The target was an excisionase family DNA binding protein from Streptomyces: MTDPTPELWTRDDIATHLGIAPGSVRRWISRHQVPRVDFVEVAGRPMARYRAADVRTAAASAPGRGARTDRPRA

The starting binder was an antibody Fv, numbered sequentially along each chain: VH: QVQLQQSGPELVRPGVSVKISCKGSGYNFDDDSYHWVKQSHAKSLEWIGVFDPEVDFINYNQKFKGRATMTVDKSSSTAYMELARLTSEDSAIYYCARDVFDEELGISYFYWGQGTSVTVSS VL: DIVLTQSPASLAVSLGQRATISCRASESVKYNYTNYMNWFQQKPGQPPKLLISAASHLESGVPARFIGSGSGTDFSLNIHPVEEDDTAMYFCQQSLRMLTTFGGGTKLEIK

The predicted pose of the binder on its target:
Amino acid sequence: MTDPTPELWTRDDIATHLGIAPGSVRRWISRHQVPRVDFVEVAGRPMARYRAADVRTAAASAPGRGARTDRPRA
Amino acid sequence: QVQLQQSGPELVRPGVSVKISCKGSGYNFDDDSYHWVKQSHAKSLEWIGVFDPEVDFINYNQKFKGRATMTVDKSSSTAYMELARLTSEDSAIYYCARDVFDEELGISYFYWGQGTSVTVSS
Amino acid sequence: DIVLTQSPASLAVSLGQRATISCRASESVKYNYTNYMNWFQQKPGQPPKLLISAASHLESGVPARFIGSGSGTDFSLNIHPVEEDDTAMYFCQQSLRMLTTFGGGTKLEIK
């Protein structure tokens, strides 16, 4: 019996799954308290990764989606 | 109107530590990450590390790992960098830099504090 | 580490002429259609000031006479026309890697 490597999603994977802007993913993750697994480096920045199963579970129990939000420029 | 204010100059003997502060104001401090950069007498710029307070992410240049310690106090909107076991080669200006990431454009904008001069003399 | 080689180390340019500063990276700094190359101006006694990000994106409040160009490994900063206020050090910086690195700087003087 093999132990499959968990499917890990980045911000873009989550945004695609949820149908929201990538810039809204951090707030969504925080609101639904999805635990972070690790970081990978992407273009000079730490990119958080999450278990796809945890994202799917959180999405299935959410009543609906709010408007997408982007961080304002300084 | 200064967005980043660093602590004042330090004149120290070899072998001691120095702790430099960098206070942000006029924005939500926790939204951005903070870099530390050394500028030596030869004007070369050298990255020390980054701290992202929202996710408590820290990464150091290996050259400074074990000597540099970066911390953040969210309640006072202040980043700190402590450099240990100073030698004359550590005499430099030390900058904090606010990294403002625009997720739509994928661009980081770097805004620098005024610098803190550290002089290590025997 | 990505090494950035700037040239020239210094140059003197007549008022109103064009200054060209080059920055060559030891490996490509392009990822997903973006060139992670920035340009900074540093006047004596002051911190670096961001001029250009993503190779060619002009920072707000920076005059349009500053023009960044290039892709991959070869980048340039053009200043045209050069004004007296442009006397400064200029640095390139790559931000493709978290271990960000800087060029050695170019001193611009107005002759």
């Amino acid at each position: 019996m093999t132990d499959p490597t968990p499917e890990l999603w980045t911000r873009d994977d989550i945004a695609t799954h949820l149908g929201i802007a990538p810039g809204s993913v951090r707030r969504w993750i925080s609101r639904h308290q999805v635990p972070r697994v690790d970081f990978v480096e992407v273009a000079g920045r730490p990119m958080a990764r999450y278990r796809a199963a945890d994202v799917r579970t959180a999405a299935a129990s959410a009543p609906g989606r709010g408007a997408r939000t982007d961080r304002p420029r300084a | 109107q200064v967005q980043l204010q660093q602590s004042g100059p330090e004149l120290v003997r070899p072998g001691v530590s120095v702790k430099i502060s960098c206070k942000g104001s006029g924005y939500n401090f926790d939204d951005d990450s903070y870099h530390w950069v050394k500028q030596s007498h030869a004007k070369s710029l050298e990255w020390i590390g980054v701290f992202d307070p929202e996710v408590d992410f820290i990464n150091y240049n290996q050259k400074f790992k074990g000597r540099a310690t970066m911390t953040v106090d969210k309640s006072s909107s202040t980043a700190y960098m402590e450099l240990a076991r100073l030698t004359s080669e550590d005499s430099a200006i030390y900058y904090c830099a606010r990294d403002v990431f625009d997720e739509e454009l994928g661009i980081s904008y770097f805004y620098w504090g005024q610098g803190t001069s550290v002089t290590v003399s025997s | 580490d990505i090494v950035l080689t700037q040239s020239p180390a210094s140059l003197a340019v007549s008022l109103g002429q064009r200054a060209t500063i080059s920055c060559r990276a030891s490996e490509s700094v392009k990822y997903n259609y973006t060139n992670y190359m920035n340009w900074f101006q540093q006047k004596p006694g002051q911190p670096p000031k961001l001029l250009i990000s993503a190779a060619s994106h002009l920072e707000s409040g920076v005059p349009a006479r500053f023009i960044g160009s290039g892709s991959g490994t070869d980048f340039s900063l053009n200043i045209h026309p050069v004004e007296e206020d442009d006397t400064a050090m200029y640095f390139c910086q790559q931000s493709l890697r978290m271990l960000t690195t800087f060029g050695g700087g170019t001193k611009l003087e107005i002759k």

The site joined a helical patch bearing R11, D12 and R26 to a strand-loop-strand segment running from F39 to A48, with R36 nearby. Here, residues labelled heavy or light belong to the binder, and unlabelled ones to the target. Every structure and binding outcome came from computation, and none was measured.

Trial 1 swapped D to A at heavy position 31, which had no steady contact, and Y to S at light position 31, which lay against V42 and A43. Predicted affinity turned out lower, and the model could not place the binder reliably. Losing the ring was a plausible cause, though the swaps were not separated.

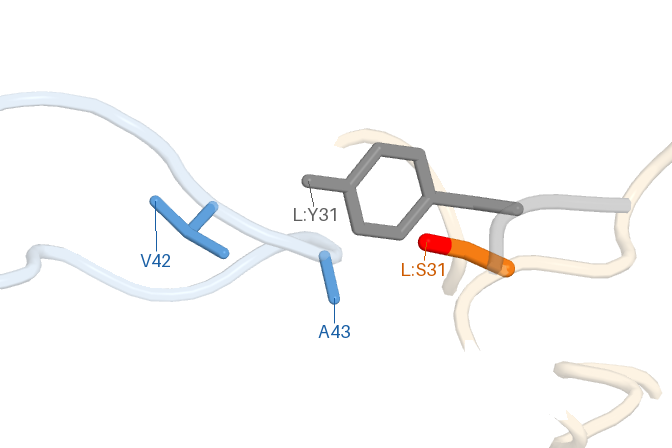
Y to S at light position 31 beside V42 and A43, with the old side chain gray, the new one orange and the target's residues blue. Here and below, any dashes link polar atoms that lie close in one sampled model; some don't hold up in repeat predictions, and the text doesn't count them.

Trial 2 swapped F to S at heavy position 101, against R45, and made three light swaps: Y to F at position 36, against A43; S to P at position 95, grazing A43 and G44; and L to S at position 96, backbone-bonded to G44. With these applied, binding was expected to weaken sharply. The pose was uncertain, and no single swap could be blamed.

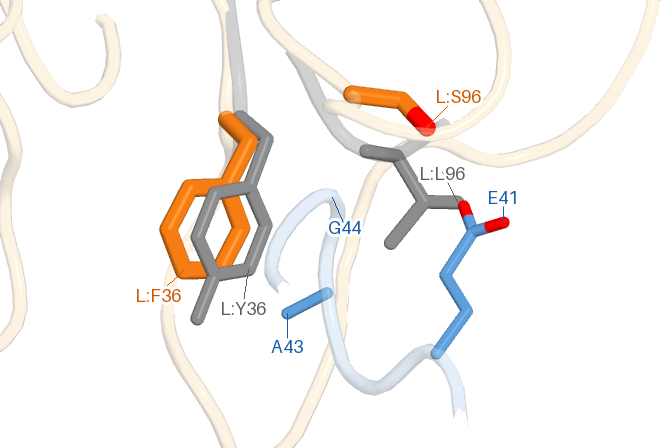
L to S at light position 96 and Y to F at light position 36, overlaid on the parent's pose near E41, A43 and G44.

Trial 3 swapped only Y to H at light position 31, the ring on V42 and A43. The short version: likely worse binding. No dependable pose emerged. Histidine, like serine, is smaller than tyrosine, which suggested that this nonpolar patch favored a broad ring.

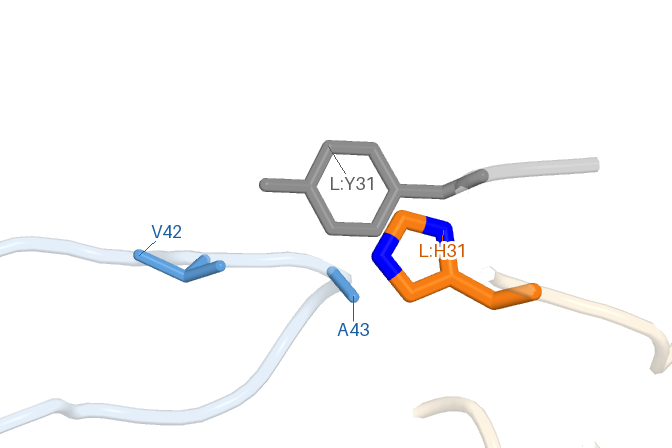
Y to H at light position 31, beside V42 and A43.

Trial 4 swapped E to T at heavy position 103, which paired with R11. The light chain took H to Y at position 57, without steady contact; S to I at position 95, at the loop's edge; and M to L at position 98, which lay along E41, G44, R45 and P46. Computed against the parent, the outcome was strongly negative. The binder's placement was unresolved, though removing R11's acidic partner may have contributed.

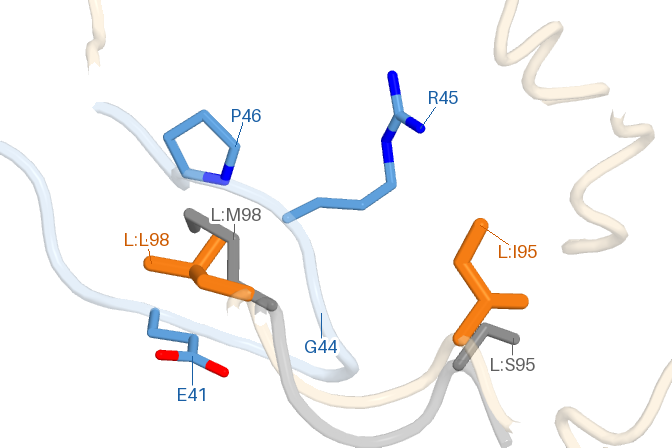
M to L at light position 98 and S to I at light position 95, overlaid on the parent's pose near E41, G44, R45 and P46.

Trial 5 made three heavy swaps: V to T at position 55, touching R36 and F39; F to Y at position 101, against R45; and G to K at position 106, without steady contact. It also swapped L to V at light position 96, bonded to G44. This binder was predicted to bind more strongly and became the parent.

Heavy K106 formed a salt bridge with D12, heavy T55 added packing against R36, and heavy E103 now reached P22 and G23. Heavy Y101 and light V96 preserved their predecessors' contacts. The new charge pair was an appealing explanation, but the four swaps shared the credit.

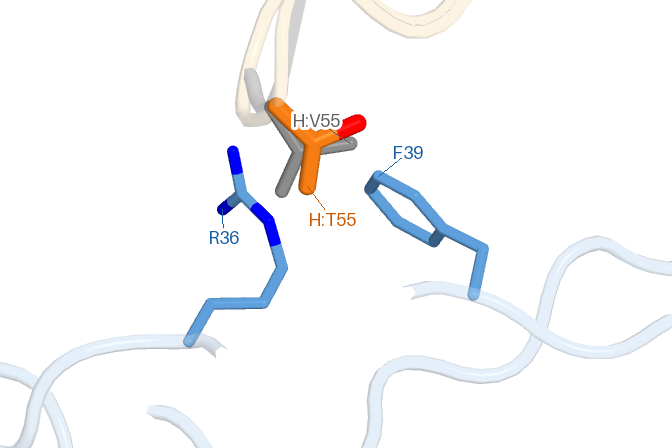
V to T at heavy position 55, beside R36 and F39.

Trial 6 swapped Y to E at heavy position 101, against R45, and R to Y at light position 97, which brushed E41 and G44. Modelled affinity turned out far lower, with no trustworthy pose. A ring can lie flat against arginine, and an acid perhaps could not replace that, although the light swap might also have mattered.

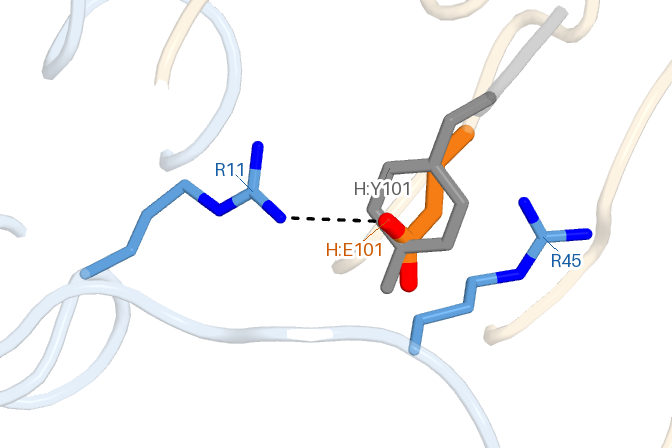
Y to E at heavy position 101, with R11 and R45.

Trial 7 made four heavy swaps: E to Q at position 54, paired with R26; Y to W at position 101, against R45; K to Y at position 106, paired with D12; and S to W at position 108, hydrogen-bonded to R45. With these in place, binding was expected to weaken greatly. The model found no convincing arrangement. Lost charges and crowding around R45 were both possible causes.

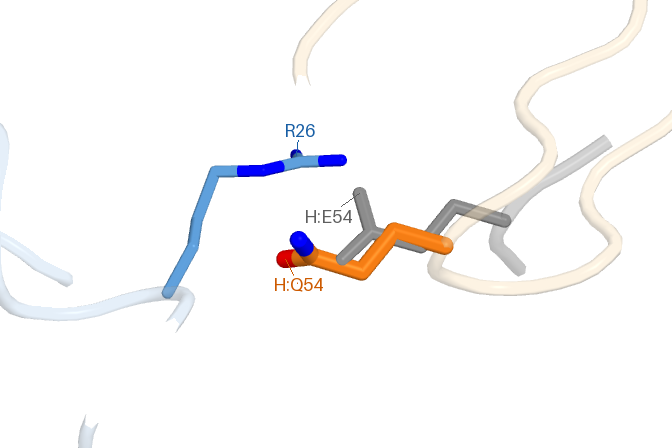
E to Q at heavy position 54, beside R26.

Trial 8 swapped V to W at light position 96, whose backbone bonded to G44. In short, binding was likely worse. The bond survived and the ring touched A43, but heavy T55 lost its packing on R36, and heavy E103 left P22 and G23. The bulk may have shifted the whole binder.

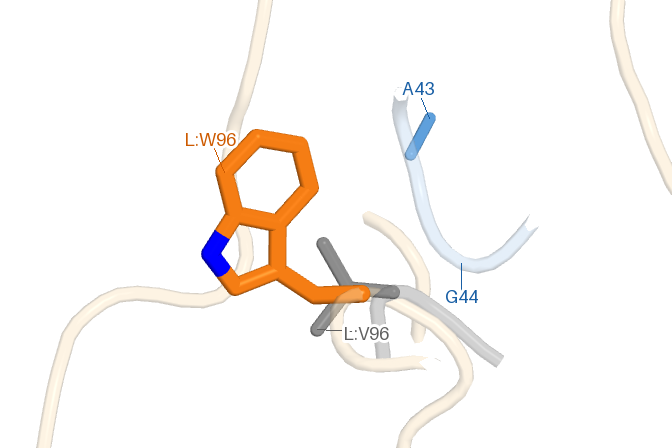
V to W at light position 96, beside A43 and G44.

Trial 9 swapped S to W at heavy position 33, which only skimmed R45. Against the parent, the computed outcome was negative. The tryptophan met R45 and P46, while light M98 lost R45, so the new ring seemed to compete with an existing contact.

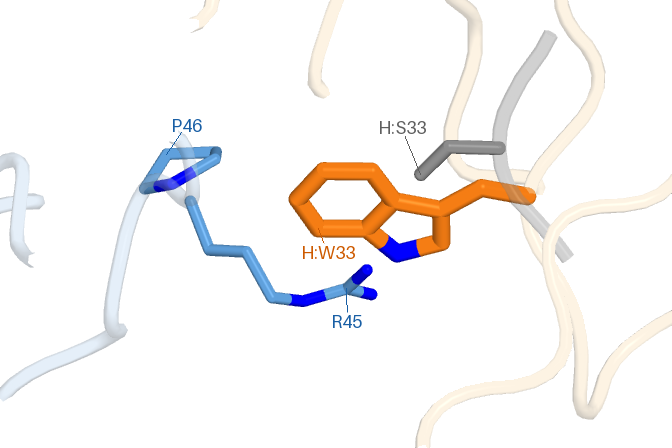
S to W at heavy position 33, beside R45 and P46.

Trial 10 swapped E to D at heavy position 103, which touched R11, P22 and G23, and M to L at light position 98, spanning E41, G44, R45 and P46. This binder was predicted to bind more weakly. Heavy D103 kept those contacts and heavy D31 gained a backbone bond to R26, but heavy T55 lost packing on R36 and light L98 retained only E41. Branched leucine probably lacked methionine's reach.

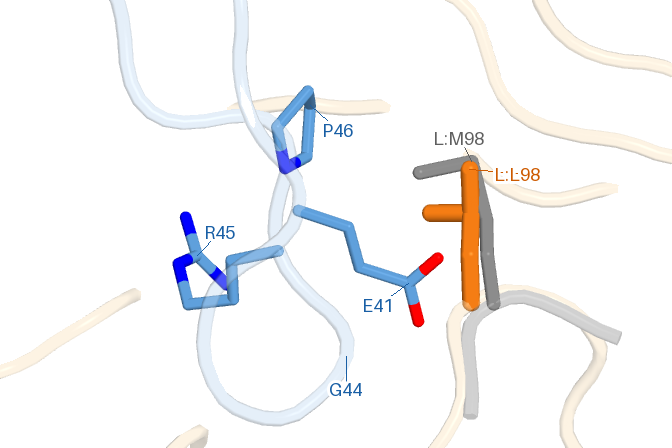
M to L at light position 98, with E41, G44, R45 and P46.

Trial 11 again swapped E to D at heavy position 103, R11's partner, now with S to G at light position 95, which grazed A43 and G44. Predicted affinity turned out higher, and this became the parent.

Heavy D103 bridged both R11 and R26, despite sitting near the like charge of D12. Heavy D31 engaged R26 and heavy D52 met P46, while heavy T55's packing on R36 and light M98's bond to E41 disappeared. Light G95 still made little contact. The shorter acid may have fitted between the arginines, or glycine may have relaxed its loop.

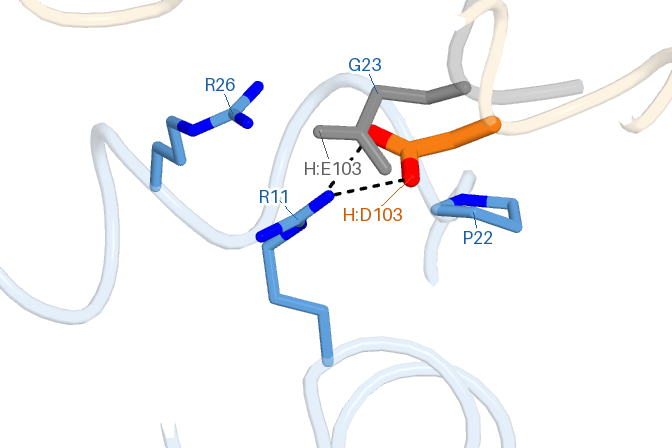
E to D at heavy position 103, among R11, P22, G23 and R26.

Trial 12 swapped only M to L at light position 98, which now rested on E41, R45 and P46 and backbone-bonded to G44. Binding was expected to weaken substantially. Leucine again held only E41. Heavy D31 also lost packing on R26, heavy D52 left P46, and heavy E54 lost a salt bridge to R11. Methionine's long, flexible chain apparently helped seat both chains.

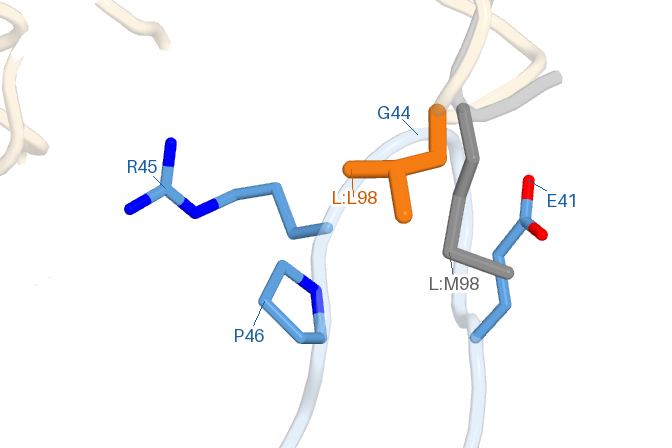
M to L at light position 98, beside E41, G44, R45 and P46.

Trial 13 swapped T to E at heavy position 55, against F39, P46 and A48, and D to E at heavy position 56, paired with R36. The short version: likely much worse binding. Heavy E55 bridged R11 and R26 but left P46 and A48, and heavy E56 made no steady contact. Heavy D31 lost its salt bridge to R26, and heavy D52 lost P46. The new charge pairs seemingly came at the expense of the existing fit.

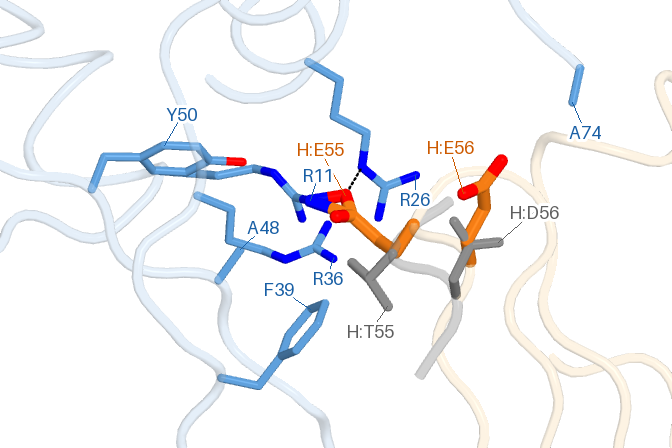
T to E at heavy position 55 and D to E at heavy position 56, with the parent overlaid on the new pose near R11, R26, R36, F39 and A48.

Trial 14 swapped E to D at heavy position 104, which touched P22 and hydrogen-bonded to the backbone of G23. The computed outcome was positive, making this the parent. Aspartate kept the bond and gave up P22. The contacts did not explain the gain, though a shorter side chain may have been easier to hold still.

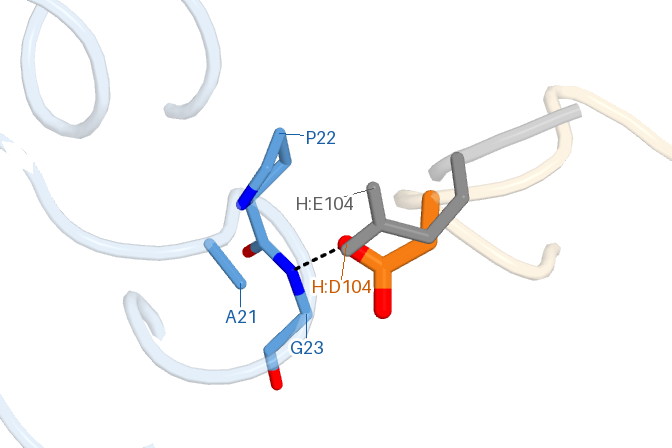
E to D at heavy position 104, near A21, P22 and G23.

Trial 15 swapped D to M at heavy position 103, which bridged R11 and R26, and M to H at light position 98, against E41, R45 and P46. This binder was predicted to bind far more weakly, and its pose was in doubt. Either swap could have removed an anchor.

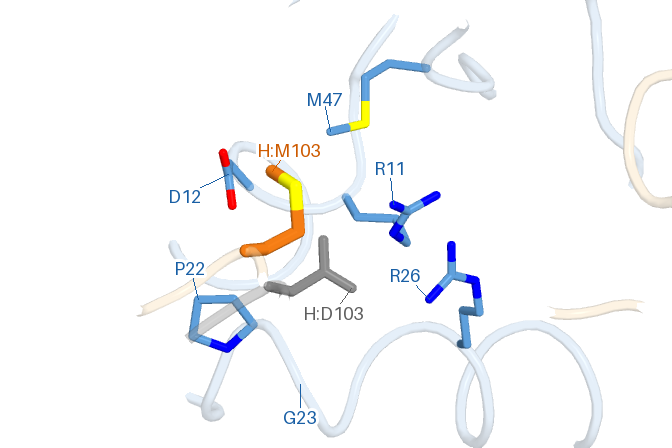
D to M at heavy position 103, overlaid on the parent's pose near R11, D12, P22, G23, R26 and M47.

The best design came from trial 14. It carried heavy T55, Y101, D103, D104 and K106 with light G95 and V96, and had a confidently modelled interface and far better predicted binding than the start: VH: QVQLQQSGPELVRPGVSVKISCKGSGYNFDDDSYHWVKQSHAKSLEWIGVFDPETDFINYNQKFKGRATMTVDKSSSTAYMELARLTSEDSAIYYCARDVYDDDLKISYFYWGQGTSVTVSS VL: DIVLTQSPASLAVSLGQRATISCRASESVKYNYTNYMNWFQQKPGQPPKLLISAASHLESGVPARFIGSGSGTDFSLNIHPVEEDDTAMYFCQQGVRMLTTFGGGTKLEIK

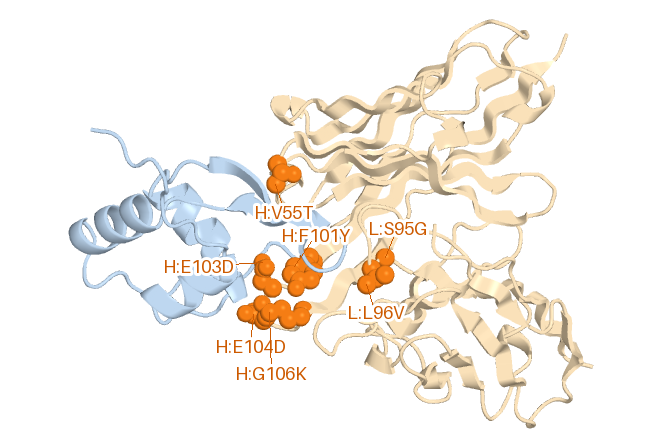
The final complex, with the target pale blue, the binder pale orange and side chains that differ from the start as orange spheres.

So what did this target want? The predictions favored well-placed acids for its arginines: heavy E54 and D103 for R11 and R26, heavy D31 for R26, heavy D56 for R36 and heavy D99 for R45. Heavy K106 answered D12, and the short heavy D104 suited the backbone of G23.

Along the strands and their loop, they favored methionine at light 98, tyrosine at light 31, tyrosine or phenylalanine at heavy 101, and a compact residue at light 96, whose backbone met G44. Heavy T55 and F57 covered F39 and P46. They disfavored leucine at light 98, histidine at light 31, and tryptophan at heavy 33 or light 96. With less certainty, since those swaps came in groups, they also argued against neutralizing heavy 54 or 103 and adding charge at heavy 55.